# Mutational analysis of a minibinder against gluconokinase

The target was gluconokinase, the enzyme that phosphorylates gluconate.

Target sequence: MTLSNQSGLNRCIVVMGVSGSGKSSVAEQLAERCNAVFIDGDDLHPAHNIEKMAKGEPLTDEDRAPWLHEICAQSNKYLASGENVVVVCSALKYSYRHVFRQHIANLTFVFLQGDYTLIEKRMTARQGHFMKAGMLKSQFETLEPPGEMENDVISIDISAPLHEVVQQAYQLLPLISE

Starting 69-residue minibinder: MYREVAANFNDEELEALIELIREEGREDLLRDLEAYRDPKGHVIFRIPEEDYPDFLRMLGRFLKIRFMQ

Predicted complex (target, then binder):
Amino acid sequence: MTLSNQSGLNRCIVVMGVSGSGKSSVAEQLAERCNAVFIDGDDLHPAHNIEKMAKGEPLTDEDRAPWLHEICAQSNKYLASGENVVVVCSALKYSYRHVFRQHIANLTFVFLQGDYTLIEKRMTARQGHFMKAGMLKSQFETLEPPGEMENDVISIDISAPLHEVVQQAYQLLPLISE
Amino acid sequence: MYREVAANFNDEELEALIELIREEGREDLLRDLEAYRDPKGHVIFRIPEEDYPDFLRMLGRFLKIRFMQ
């Protein structure tokens, strides 16, 4: 049994954006600052998705649905135990973000916003790893940027250094208590 | 019993997966692991049934590193 947070509701923060936007780095530091459990959504893909990705085949929305639900289930497990949660998930389409909204009550998205040229340049500069041709382009083509009707999204320009991006994200989350 | 999983990996990617498995302290997964290329050039891993979930977890981690960075 885990004690409830008496000063407020436990929060779930989803750090979203295209590959190479810095989601994991930002989310890890944000979770540390918020004293939250960190969940990397990419670790929760079911076997079928991993097998399909290994063959180089793109995932469909039907493939993603069980994955998104598992992320929500794991997040709610920690939230129910009295923990705050920070999740990494690209969440590129409105329908994917809607799955989170349907299953997690106290939710905020942090959108790491950057243009293609910036993200491509940063990925090229890191040189120690490769990306399959066209993957970044495909992610930008898939991205449905959060609209004005999505008032649970904090957008952060990633052109600044990592520590400044993390600081901005943290400052814009005034409901996260220590 | 054995399970099979196909991967569209070149030799460099295959070697990198093996190295990741070693770095994670899971050389046990390599003991009875068999791999060959099918006529389409895909790597076919044959993994003992009892090892399949752990192998797939390593494969998922490898795919994240190579395709999500």
């Amino acid at each position: 049994m885990t004690l409830s947070n008496q000063s407020g509701l436990n929060r779930c923060i989803v750090v979203m954006g295209v590959s190479g936007s810095g989601k994991s780095s930002v989310a890890e530091q944000l979770a540390e600052r918020c004293n939250a459990v960190f969940i990397d959504g990419d670790d929760l893909h079911p076997a079928h998705n991993i097998e399909k990705m290994a063959k180089g085949e793109p995932l469909t929305d039907e493939d993603r649905a069980p994955w998104l639900h598992e992320i929500c289930a794991q997040s709610n497990k920690y939230l129910a135990s009295g923990e705050n949660v920070v999740v990494v998930c690209s969440a590129l389409k409105y329908s994917y973000r809607h799955v989170f909204r349907q299953h997690i009550a106290n939710l905020t998205f942090v959108f790491l916003q950057g243009d293609y040229t910036l993200i491509e340049k940063r990925m090229t500069a890191r040189q120690g790893h490769f990306m399959k041709a066209g993957m970044l382009k495909s992610q930008f083509e898939t991205l449905e940027p959060p609209g004005e009707m999505e008032n649970d999204v904090i957008s952060i320009d990633i052109s600044a250094p990592l520590h400044e991006v993390v600081q901005q994200a943290y400052q814009l989350l005034p409901l996260i208590s220590e | 019993m054995y399970r099979e999983v196909a991967a569209n990996f070149n030799d460099e990617e295959l070697e990198a997966l093996i190295e990741l498995i070693r770095e994670e302290g899971r050389e046990d997964l390599l003991r009875d692991l068999e791999a060959y290329r099918d006529p389409k050039g895909h790597v076919i891993f044959r993994i003992p049934e009892e090892d399949y979930p752990d192998f797939l977890r390593m494969l998922g981690r490898f795919l994240k590193i190579r395709f999500m960075q």

The site on the target comprised a helical face running from A47 to K55, an acidic cluster (D40, D42, D43) and a loop bearing F130 and K132. The binder faced it mainly with its first strand and third helix. All structures and binding outcomes described here were computed, not measured.

Each step mutated the best design so far, termed the reference. Residues belong to the binder unless assigned to the target.

## Step 1: F9->L + L59->Q

F9, in a loop, grazed target A54, while L59 in helix 3 rested on target I50. In the prediction, the pair appeared to impair binding severely and was discarded. No reliable pose emerged. A polar amide probably suited the hydrophobic target I50 poorly, although neither mutation was tested alone.

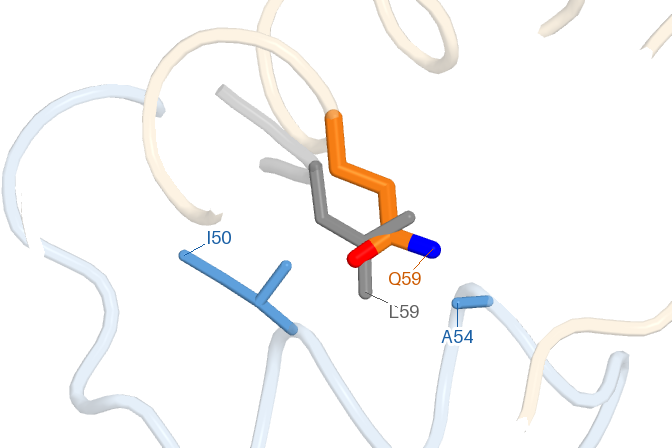
L59->Q near target I50 and A54, with the old side chain gray, the new one orange and target residues blue. Here and below, any dashes link polar atoms that lie close in one sampled model; some don't hold up in repeat predictions, and the text doesn't count them.

## Step 2: A7->Q + F67->W

A7 in strand 1 lay against target A54, and F67 in the terminal loop against target M135. The binder bearing both mutations was predicted to engage the target far less tightly than the reference. It could not be placed with confidence, so crowding by either larger side chain remained a conjecture.

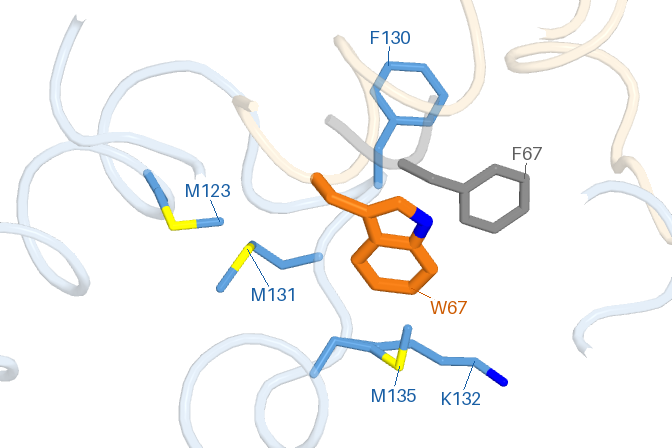
F67->W with target F130, K132 and M135.

## Step 3: N8->Y + G60->V

Loop residue N8 touched target K55 and shared a backbone hydrogen bond with target A54; G60 in helix 3 scarcely reached target I50. When introduced together, the mutations impaired predicted binding. Y8 kept the hydrogen bond but lost target K55, V60 pressed on target I50, and the pose shifted. The lost contact or the added bulk may have been responsible.

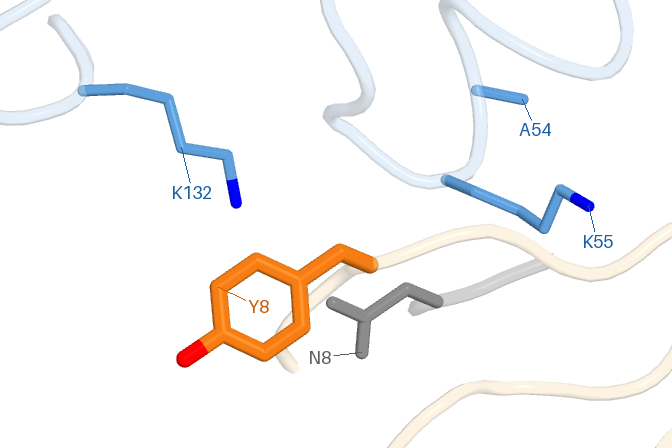
N8->Y with target A54, K55 and K132.

## Step 4: A6->P + R61->K + R66->N

A6 in strand 1 contacted target K55. In helix 3, R61 had no steady partner and R66 leaned on target F130. With these mutations, predicted binding improved, and all three entered the reference.

P6 and N66 kept the same partners, and K61 remained free. N8 gained a backbone hydrogen bond to target K132 and E12 met target F130, while F67 left target M135. A better fit against the target loop may explain the gain, but no single mutation could be credited.

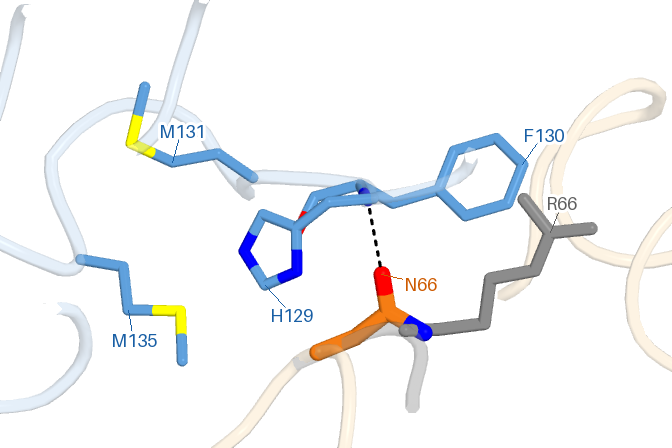
R66->N with target H129, F130, M131 and M135.

## Step 5: K64->E

K64 in helix 3 formed salt bridges with target D40 and D43 and touched target D42. The mutation appeared to impair binding in the model. E64 hydrogen-bonded to target H45 and touched target W67, but placed a negative charge beside target D42. The pose shifted, plausibly through repulsion, and new salt bridges from K61 to target D40 and D43 did not make up the loss.

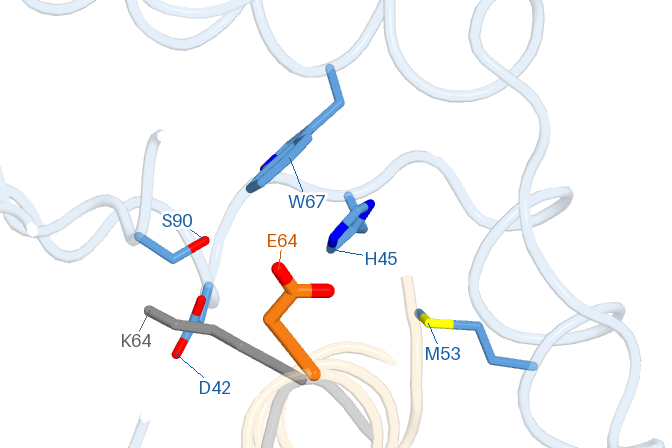
K64->E with target D42, H45 and W67, the old binder overlaid on the new pose.

## Step 6: K64->H

The same lysine at the acidic cluster became histidine. This binder was predicted to engage the target less tightly than the reference. H64 hydrogen-bonded to target D42 but formed neither salt bridge, although R57 now paired with target D43. Histidine is shorter and mostly neutral, so both substitutions pointed to a need for a long, positive side chain.

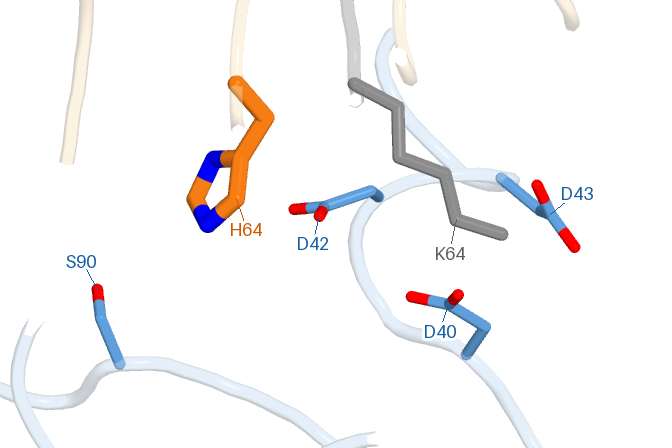
K64->H with target D40, D42 and D43.

## Step 7: E15->D

E15 in helix 1 made no lasting contact with the target. When introduced here, aspartate had essentially no effect on predicted binding and was not retained. D15 also lacked a partner, so shortening the side chain while keeping its charge probably changed little.

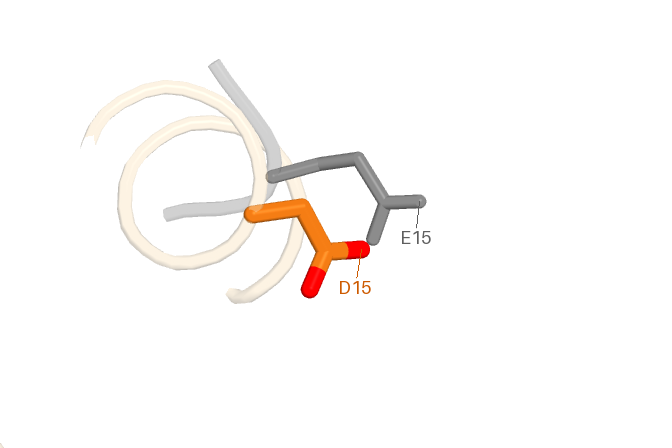
E15->D, with no target residue near enough to be drawn.

## Step 8: E12->L + E13->A

Both helix 1 glutamates lay against target F130, and E13 formed a salt bridge with target K132. With both replaced, predicted binding suffered. A13 still touched target F130 but lost the salt bridge, L12 only brushed the ring, and the pose shifted. N8 and F67 also lost target K132, suggesting that the charge pair had helped hold this loop against the binder.

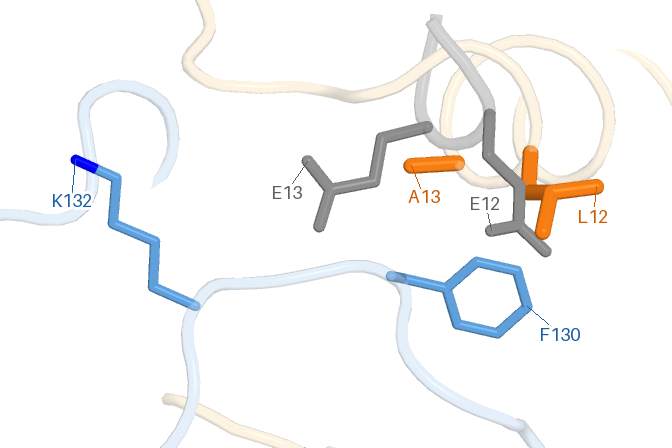
E12->L + E13->A with target F130 and K132.

## Step 9: L56->K

L56 in helix 3 sat against target A47 and I50. In the model, lysine appeared to impair binding greatly. K56 kept both contacts and hydrogen-bonded to the backbone of target H45, but the binder moved, separating K64 from target D43 and N66 from target F130. Accommodating a charge on this nonpolar patch probably disturbed the wider interface.

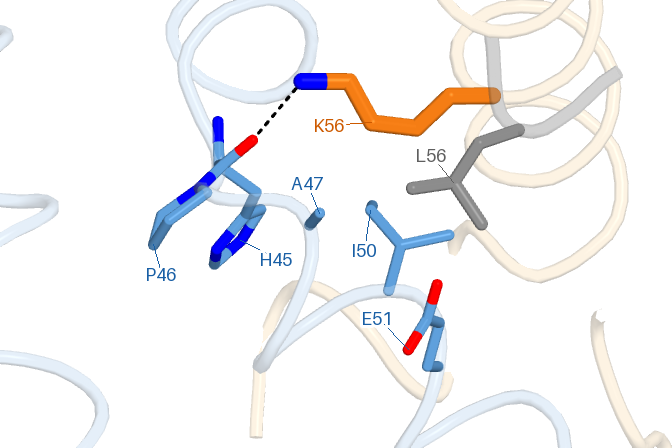
L56->K with target H45, A47 and I50.

## Step 10: A7->L + F67->W

In the reference, A7 contacted target A54 and F67 contacted target K132. The binder bearing both mutations was predicted to engage the target about as tightly as the reference, which was kept. L7 only skimmed target A54, while W67 settled on target M135. This tolerance of tryptophan cast suspicion on A7->Q in step 2, although the backgrounds differed.

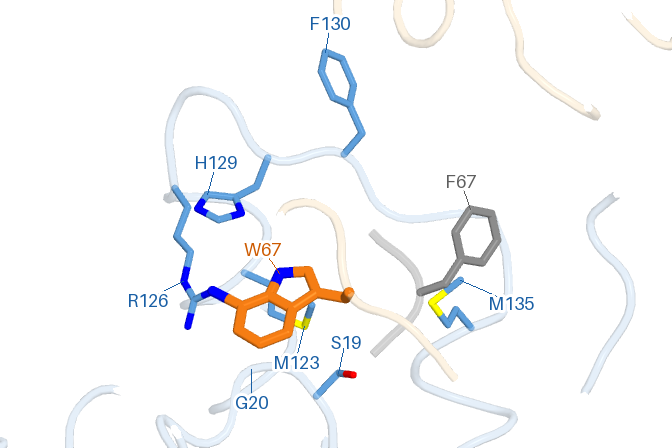
F67->W with target M123, F130 and M135.

## Step 11: L56->I

L56, resting on target A47 and I50, was exchanged for its isomer. When introduced into this binder, isoleucine improved predicted binding and was carried forward. I56 touched the same residues, so the contacts did not explain the gain.

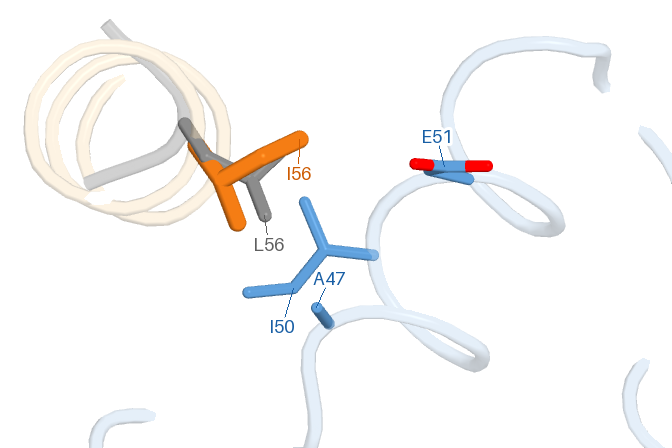
L56->I with target A47, I50 and E51.

## Step 12: H42->Y + G60->N

H42 in strand 3 had no stable target contact, and G60 lay just within reach of target I50. With this pair, predicted binding improved, giving a new reference. N60 lay against target I50 and hydrogen-bonded to the backbone of target D42, Y42 grazed target K55, and R3 gained a salt bridge with target E51. Unlike valine in step 3, asparagine offered a hydrogen bond as well as bulk, which may have helped, although its effect was not isolated.

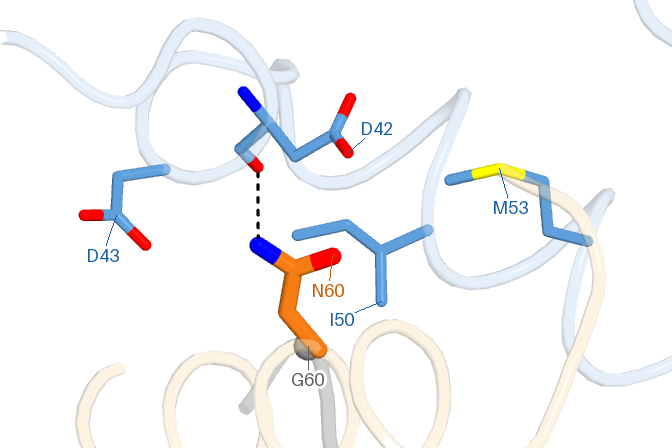
G60->N with target D42, D43, I50 and M53.

## Step 13: N66->L

N66, at the end of helix 3, rested on target F130. Leucine appeared to have little effect on computed binding and was not adopted. L66 kept that contact and added a backbone hydrogen bond to target Q127, which M68 also reached. Arginine, asparagine and leucine had all contacted target F130, suggesting a permissive position.

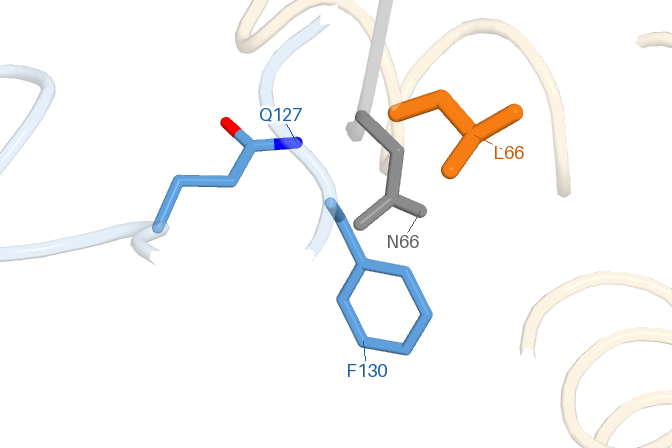
N66->L with target Q127 and F130.

## Step 14: L59->Y + K64->H + Q69->R

L59 contacted target I50 and A54, K64 bridged target D40 and D43, and the terminal Q69 touched target D42. The triple mutant was predicted to engage the target far less tightly than the reference. It had no dependable pose. K64->H had already been unfavorable alone, and a bulky tyrosine against the target helix may have compounded the loss.

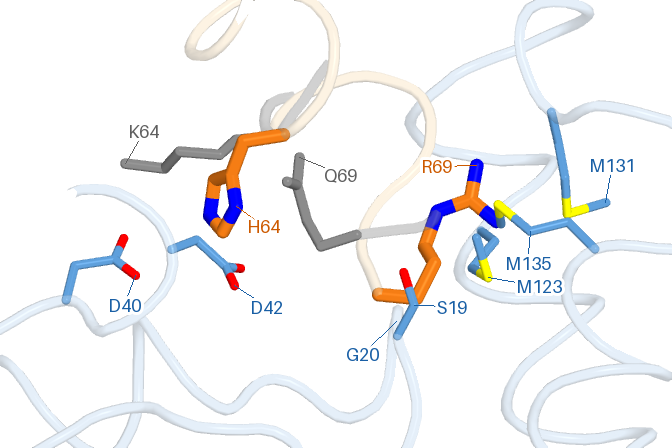
K64->H + Q69->R with target D40, D42 and M135, the variant overlaid on the earlier design's pose.

## Step 15: E13->L + L63->K

E13 touched target F130 and paired with target K132, while L63 in helix 3 covered target M53 and A54. When introduced together, the mutations severely impaired predicted binding. The binder's placement became uncertain. Removing a salt bridge and putting a charge against nonpolar residues were both plausible causes.

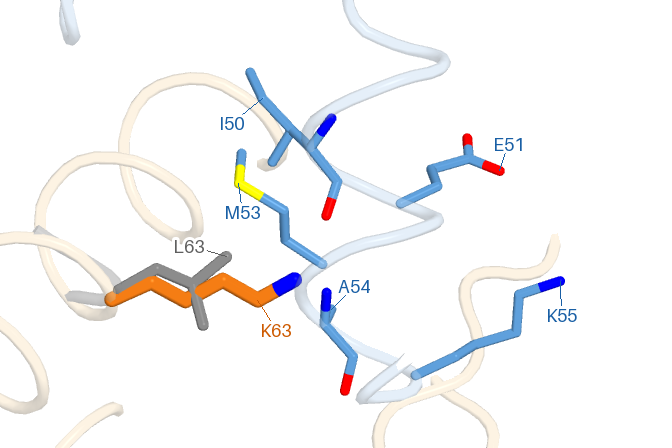
L63->K with target I50, M53 and A54, the variant overlaid on the earlier design's pose.

## Step 16: I56->L

I56, against target A47 and I50, reverted to leucine. Predicted binding was essentially unaffected, and the reference kept isoleucine. L56 held both contacts, although R3 lost its salt bridge to target E51 and Y52 left target A47. The advantage of isoleucine in step 11 may therefore have depended on the surrounding sequence.

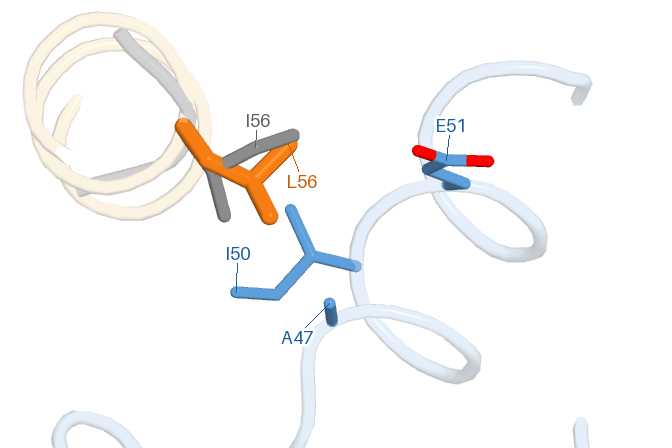
I56->L with target A47, I50 and E51.

## The final design and what the predictions favored

The best design came from step 12 and carried A6->P + H42->Y + L56->I + G60->N + R61->K + R66->N. It was predicted to bind far better than the start, with a confidently modelled interface.

Final sequence: MYREVPANFNDEELEALIELIREEGREDLLRDLEAYRDPKGYVIFRIPEEDYPDFIRMLNKFLKINFMQ

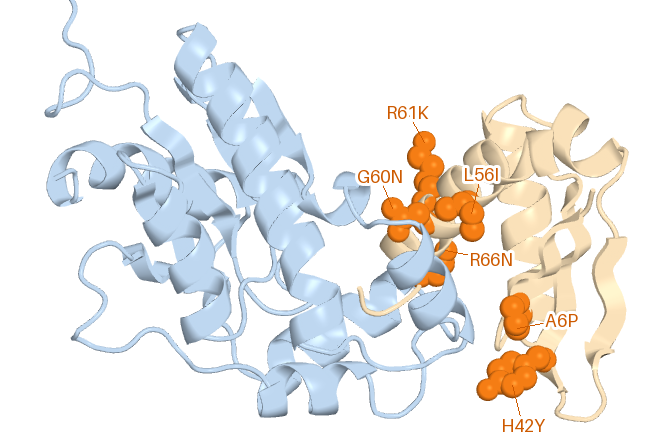
The final complex, with the target pale blue, the binder pale orange and side chains that differ from the start as orange spheres.

The predictions favored an aliphatic face on helix 3, with isoleucine or leucine at 56 and leucines at 59 and 63, covering target A47, I50, M53 and A54. Alongside it, P6 and A7 met the same target helix, and the N8 backbone hydrogen-bonded to target A54. Around this core they favored complementary polar groups: lysine at 64 for the acidic cluster, glutamate at 13 for target K132 and, more tentatively, asparagine at 60 for the backbone of target D42.

Positions 15, 66 and 67 tolerated some variation. The predictions argued against lysine at 56 and against losing the positive charge at 64. On the evidence of combined mutations only, they also disfavored polar or bulky residues at 59, lysine at 63, glutamine at 7 and removal of the glutamates at 12 and 13.